# Side-chain substitutions in a minibinder for a bacterial hydrogenase maturation protease

Target, a bacterial hydrogenase maturation protease: MTGLEEELIGRLKGKRFGVVGIGNVIKGDDGAGCLVVERLGNGFPMPVVDCAEVPENYGGWVERRELEAVVYVDAVDFGGEPGEVRIIPLEKMMESATSTHNLSLHYMIRFLKEEWAGDALMVGIQPVSMEIGAEACEEVAAGAERLAGILRKAAG

Starting binder: SAEEVRKEMVKALREFKDARKTGIGVEEAEKKVEEVKEKYAGSSDIDIIVQLPIYQNNFEYYKQ

Modelled complex:
């Protein structure tokens, strides 16, 4: 069991958790979060949503479902190998060349936690390219499949 | 500060949500939400600017 798998299962197993996939499928690896949602499929026993590029609209989705945890999945450049999957500390989401998108998500999570006591996790998949017209690369697709597998284990 | 802005926004949203549940003071709570929005609408601070759409989205959610 990898360190990632151990931590995710430790934080999610036995809890009612939700998965929020973030990204844009027409921008190559930026579709990584959406791909995870697709790979989990309609039979996944926990709530799942593809929020496209507007995760900030989904705080109510979390609160209404009385979730004990929520997993946000997005393409994140953390300097890893292509398709590498990592839990991103919320504090790191504010750092340096972070886009306005990551800043918006950070503040959305902070708003959420003012009224919600659950665990919010940001899981990043290392992209190679976010160019318009490209599909997700093989490494990112493999990372998405690995993460979906871990989430299925956490839900079972 | 951005933290103080967020807490003010959350407080207004909480009061509106609670007022909707009870049916008491809804108009006053809604007016307060709009006043807080207008207070910060002209900000040039990026940490405040990014919070405005989040605030509005929560307000719209609670109006449903």
């Amino acid at each position: 069991m990898t360190g990632l798998e151990e931590e995710l299962i430790g934080r999610l197993k036995g809890k009612r958790f939700g998965v929020v996939g973030i990204g844009n499928v027409i921008k190559g690896d930026d579709g990584a979060g959406c791909l995870v949602v697709e790979r989990l499929g309609n039979g996944f026993p926990m709530p799942v949503v593809d929020c496209a590029e507007v995760p900030e609209n989904y705080g109510g989705w979390v609160e209404r479902r009385e979730l004990e945890a929520v997993v946000y999945v997005d393409a994140v450049d953390f300097g890893g190998e292509p398709g590498e999957v990592r839990i991103i500390p919320l504090e790191k989401m504010m750092e340096s060349a972070t886009s306005t998108h990551n800043l918006s998500l950070h503040y959305m999570i902070r708003f959420l936690k003012e009224e919600w006591a659950g665990d919010a996790l940001m899981v990043g998949i290392q992209p190679v390219s976010m160019e318009i017209g490209a599909e997700a690369c093989e490494e990112v697709a493999a990372g998405a499949e690995r993460l979906a597998g871990i989430l299925r284990k956490a839900a079972g | 500060s951005a933290e103080e802005v967020r807490k003010e926004m959350v407080k207004a949203l909480r009061e509106f949500k609670d007022a909707r549940k009870t049916g008491i003071g809804v108009e006053e709570a809604e007016k307060k939400v709009e006043e807080v929005k207008e207070k910060y609408a002209g900000s040039s601070d990026i940490d405040i600017i990014v919070q405005l759409p989040i605030y509005q989205n929560n307000f719209e959610y609670y109006k449903q």

All structures here are computed, and each outcome reflects a prediction about the interface rather than a measurement of affinity.

1. Q51M, in the binder's third helix, was predicted to be very helpful compared with the starting sequence. Glutamine had lain against the target's Y107 and F111, and methionine kept both neighbors. Its flexible, nonpolar chain probably suited these aromatic rings better than a polar amide did. Elsewhere, binder R6 gained contact with target Y107 and binder R14 formed a salt bridge with target E114, while binder Y61 lost its hydrogen bonds to target G60 and R64. This design became the baseline.

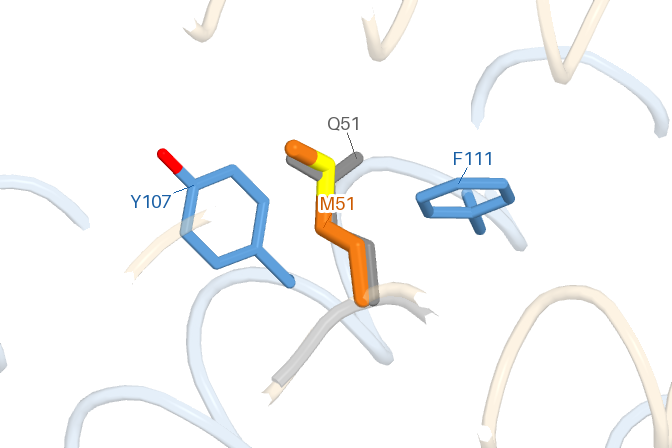
Q51M beside target Y107 and F111, with the old side chain in gray, the new one in orange and target residues in blue. These views use one predicted model apiece and draw its polar contacts as dashes; the text counts only contacts that most of the models share.

2. E3D and I46Y together were predicted to be harmful. In the first helix, aspartate preserved glutamate's salt bridge to target R110. In the third, tyrosine kept isoleucine's contacts with target T100 and L103 and added a hydrogen bond to T100. Binder I54 gained contact with target S104, but binder V50 lost touch with Y107. That loss may have outweighed the gains, although neither substitution could be blamed individually. The baseline stood.

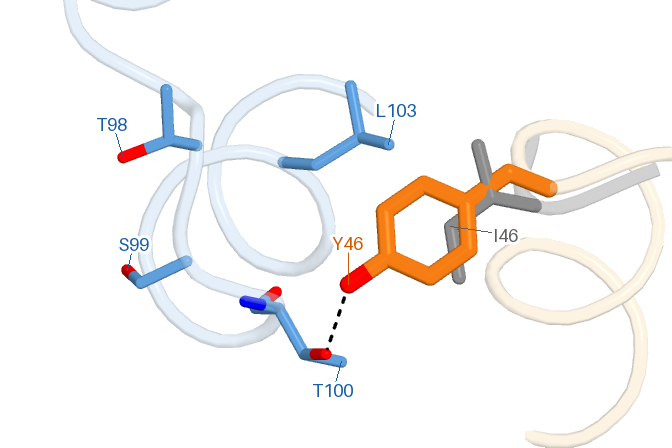
I46Y with target T98, S99, T100 and L103.

3. The prediction for M51S was that it would be very harmful. Methionine had rested against target Y107 and F111, whereas the serine design could not be placed reliably on the target. A short, polar side chain presumably left this aromatic patch poorly covered. M51 was retained.

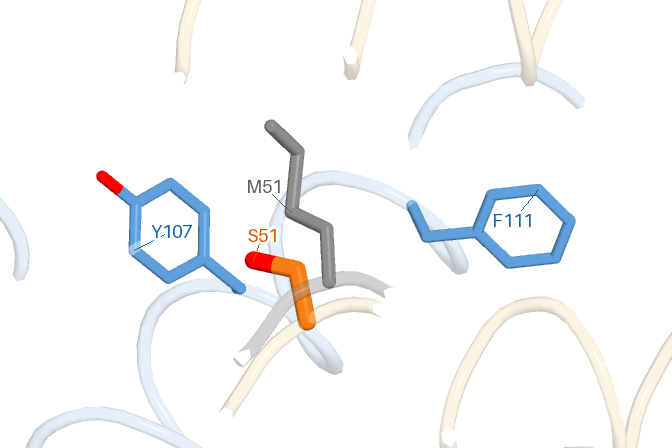
M51S with target Y107 and F111.

4. L13F, in the first helix, was predicted to be very harmful. Leucine had touched target F111, but phenylalanine made no consistent contact with the target. Both residues are hydrophobic, so the likely difficulty was fitting a larger, rigid ring into the space. Leucine stayed.

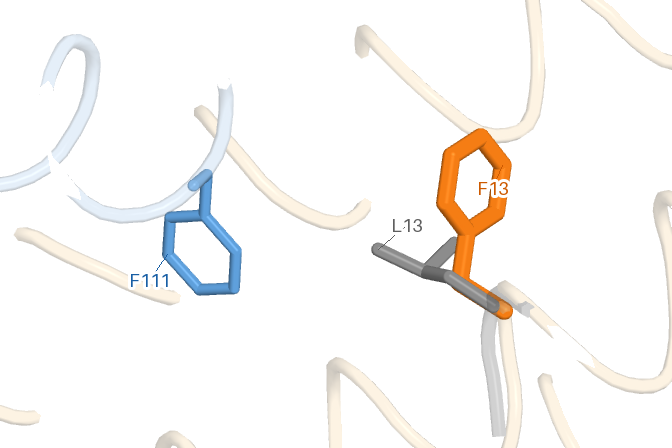
L13F with target F111.

5. Q64H, at the binder's C-terminus, was predicted to be harmless, with no clear benefit. Glutamine had only grazed the target's R64, and histidine found no lasting partner. There was apparently little to lose at this loop position, and the baseline was unchanged.

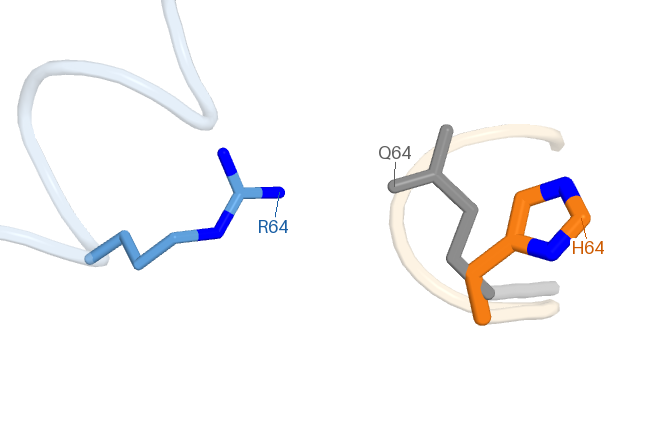
Binder Q64H with target R64.

6. Combining E3D with K17H, both in the first helix, was predicted to be very harmful. Aspartate again held the salt bridge to target R110, and binder V50 again lost contact with target Y107. Lysine's salt bridge to target E115 disappeared, plausibly because histidine is shorter and usually uncharged. This made K17H a reasonable suspect, but E3D was never tested alone and could have contributed. Both were discarded.

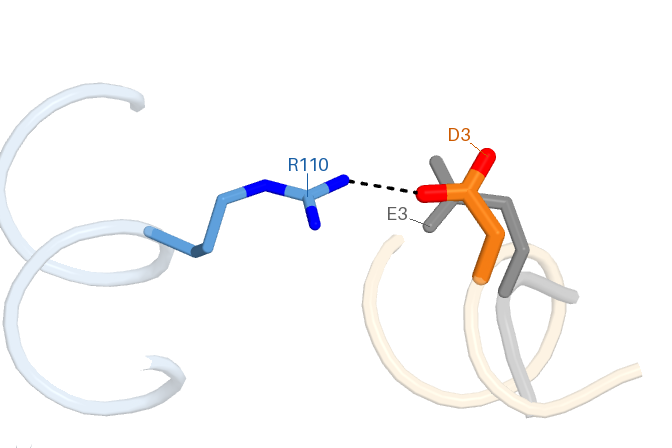
E3D with target R110.

7. A2Y with D47V was predicted to be very harmful. Near the binder's N-terminus, A2 had just brushed target Y107, while D47 in the third helix had leaned against that tyrosine and hydrogen-bonded to it. The new design had no reliable binding arrangement. Valine cannot make the same hydrogen bond, and a bulky Y2 might have crowded the site, but these explanations could not be separated. The baseline was kept.

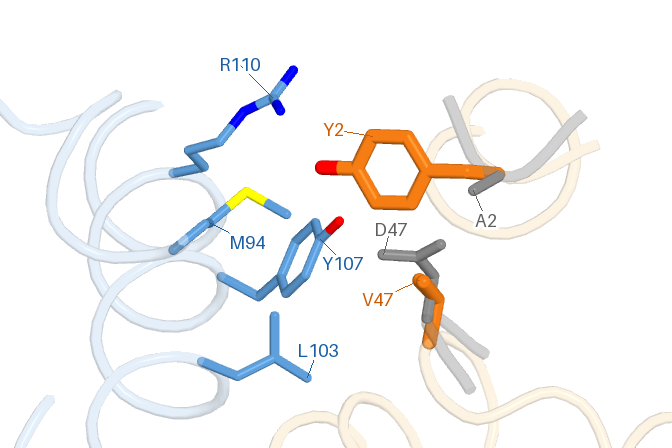
D47V and A2Y with target M94, L103, Y107 and R110.

8. R6F and Y61F, in the first and third helices, were jointly predicted to be helpful. Arginine had contacted target Y107, R110 and F111 and formed a salt bridge with E114, but its positive charge lay close to that of R110. Phenylalanine touched all of these residues, giving up the salt bridge while removing the likely repulsion. F61 kept tyrosine's contact with target G60 and added E63. Losing the hydroxyl probably cost little, since its hydrogen bonds had already gone. The credit belonged to the pair, and both entered the baseline.

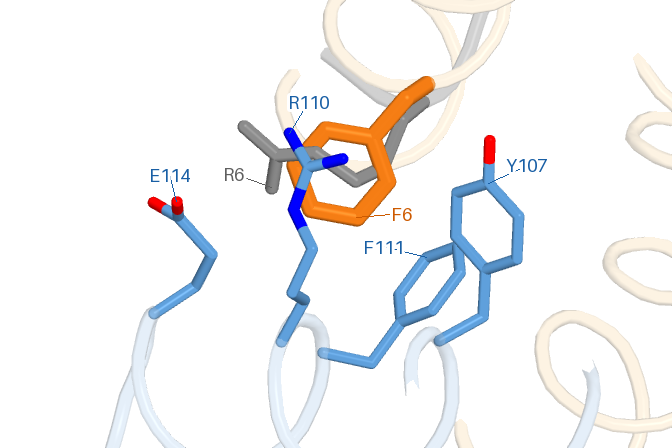
R6F with target Y107, R110, F111 and E114.

9. Q64M was predicted to be harmless and essentially neutral. Like glutamine, methionine only skimmed target R64. A salt bridge appeared between binder K17 and target E63 without any clear overall gain. The terminus again seemed tolerant, and Q64 remained.

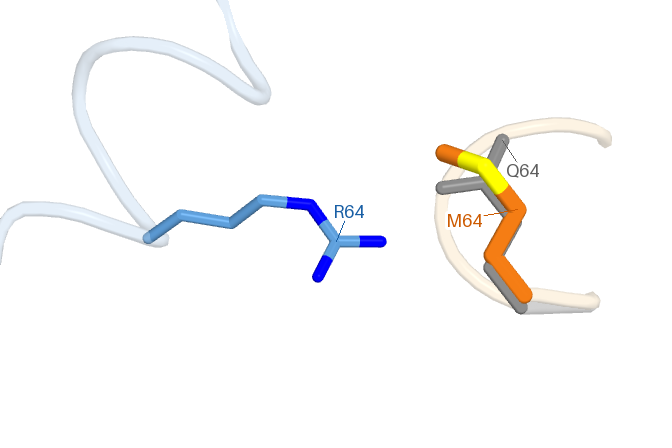
Binder Q64M with target R64.

10. N57A, in the binder's third helix, was predicted to be helpful. The asparagine had hydrogen-bonded to the target's own N57, whereas alanine nestled against target E56 and N57. Binder K17 also gained a salt bridge to target E63, and binder Q64 a hydrogen bond to target R64. Alanine's small size and preference for helices may have allowed a closer fit worth more than the lost bond. The baseline now included A57.

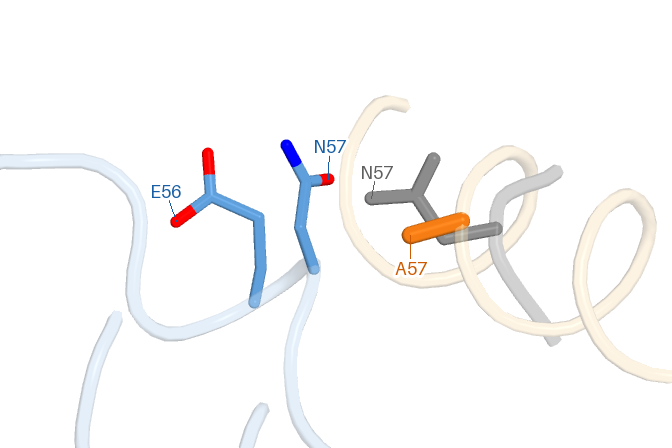
Binder N57A with target E56 and N57.

11. K7R, in the first helix, was predicted to be harmless but no improvement. Lysine had no persistent contact with the target. Arginine reached target E114 to form a salt bridge, yet also approached the positive R110, so attraction and repulsion may have canceled. The substitution was not adopted.

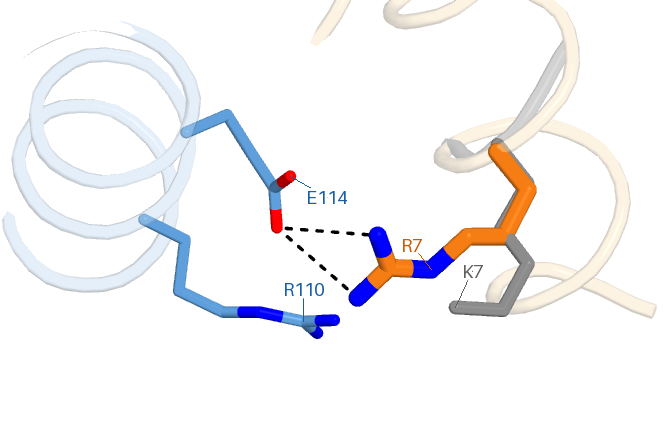
K7R with target R110 and E114.

12. Two first-helix substitutions, F6V and R14N, were together predicted to be harmful. Valine still touched target Y107 and F111 but lacked phenylalanine's reach to R110 and E114. R14 had formed salt bridges with target E114 and E115 and a hydrogen bond to the E114 backbone, whereas asparagine only touched and hydrogen-bonded to E115. Binder V10 gained contact with E115, and binder K17 lost its bridge to target E63. Reduced coverage, lost charge pairing or both could have been responsible. F6 and R14 were retained.

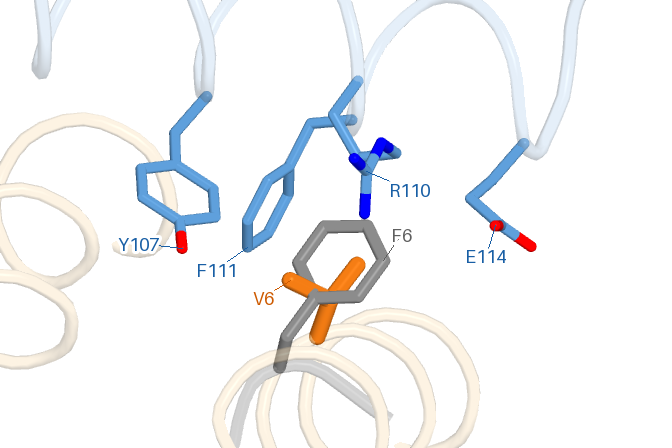
F6V with target Y107, R110, F111 and E114.

13. L13M combined with M51W was predicted to be very harmful. Methionine at 13 failed to keep leucine's contact with target F111, although tryptophan at 51 still touched Y107 and F111. Binder I46 lost contact with target L103, and hydrogen bonds from binder R14 to the target E114 backbone and binder Q64 to target R64 disappeared. The large indole might have shifted the binder, but the change at 13 could also have done the damage. Neither was carried forward.

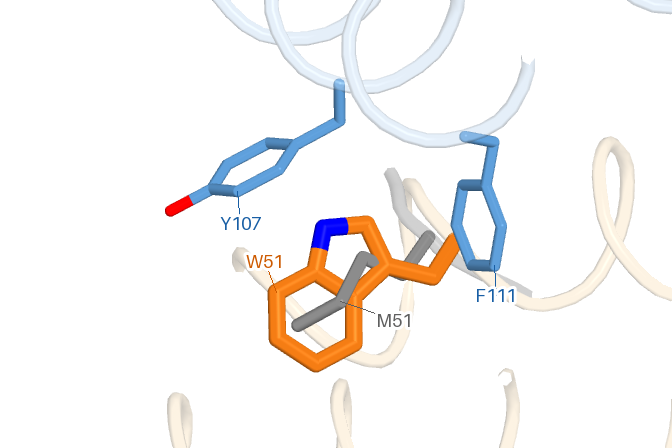
M51W with target Y107 and F111.

14. For D18N, in the first helix, the prediction was a harmless change with no real gain. Neither side chain engaged the target consistently, so the charge here probably mattered little. Binder A57 lost contact with target N57 and binder Q64 lost its hydrogen bond to target R64, both at little apparent cost. The baseline kept D18.

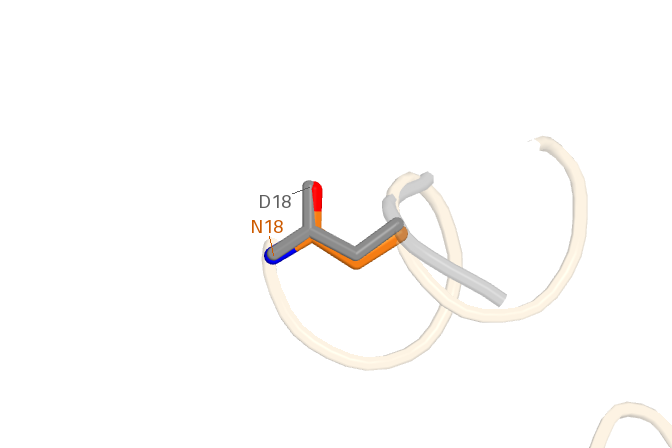
D18N, with no target residue close enough to be drawn.

15. D47T and P53L, both in the third helix, were predicted to be harmful as a pair. Threonine stayed against target Y107 but did not reproduce aspartate's hydrogen bond. Proline had lightly touched target E56, whereas leucine made no regular contact, and neighboring binder I54 lost E56 as well. As with D47V, the result suggested that the bond to Y107 mattered, but a second substitution again prevented a firm conclusion. The baseline stood.

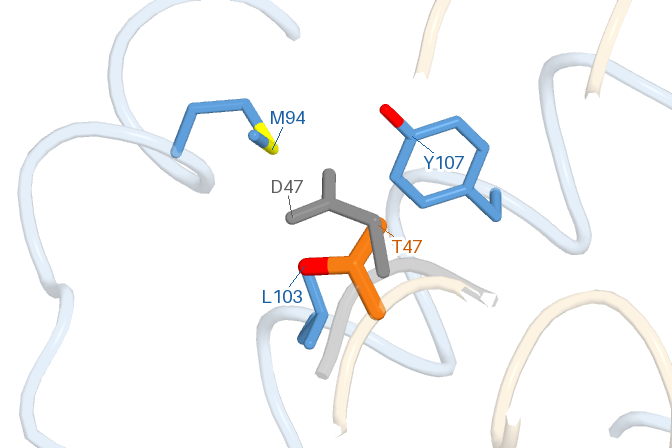
D47T with target M94, L103 and Y107.

16. V50W, in the third helix, was predicted to be harmful. Valine had fitted against target L103, S104 and Y107. Tryptophan touched T100 and L103 instead, and binder Q64 lost its hydrogen bond to target R64. The ring was probably too large for valine's niche and so gave up the contact with Y107. Valine was kept.

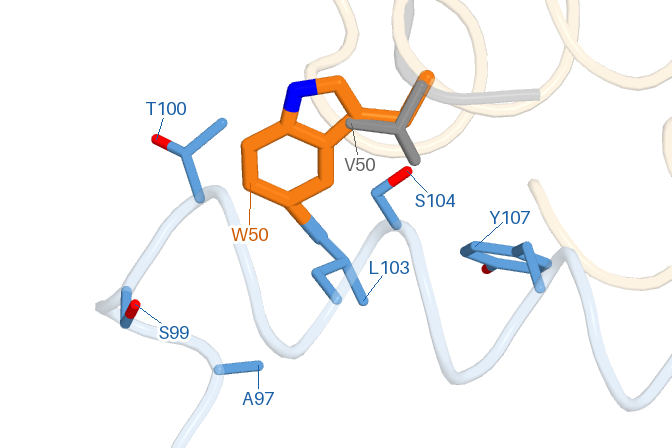
V50W with target A97, S99, T100, L103, S104 and Y107.

The best design overall was design 10, carrying R6F, Q51M, N57A and Y61F. Its interface was modeled with confidence and was predicted to be a large improvement on the start.

Final binder: SAEEVFKEMVKALREFKDARKTGIGVEEAEKKVEEVKEKYAGSSDIDIIVMLPIYQANFEFYKQ

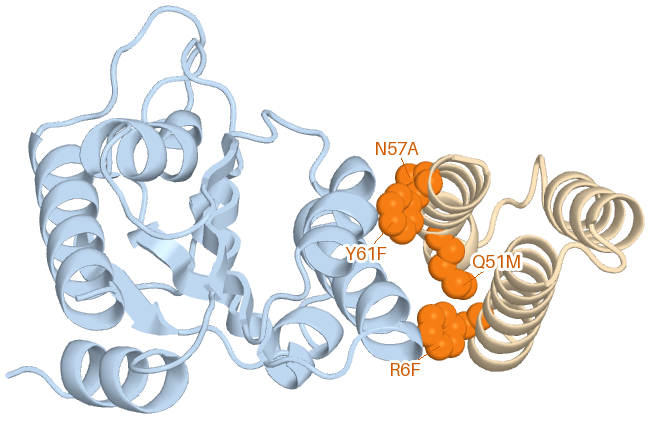
The final complex, with the target in pale blue, the binder in pale orange and side chains that differ from the start as orange spheres.

The predictions favor a binder that covers the target's Y107 and F111 with well-fitted nonpolar side chains. The clearest preferences are for flexible methionine at binder position 51, leucine at 13 and compact valine at 50, with M9, V10 and I54 completing the cover. Small alanine is favored at 57, opposite target E56 and N57. Phenylalanines at 6 and 61 are favored as a pair.

Around this core, the predictions support keeping D47's hydrogen bond to target Y107, long positive side chains at 14 and 17 facing target E114 and E115, E3 opposite target R110, and I46 against target T100 and L103, though all were tested only in paired substitutions. Positions 7, 18 and 64 tolerated the changes tried. The predictions argue against large rings at 13 or 50, a small polar residue at 51 and, less firmly, tryptophan at 51 or added positive charge near target R110. An extra hydrogen bond or salt bridge is not by itself enough to improve the predicted interface.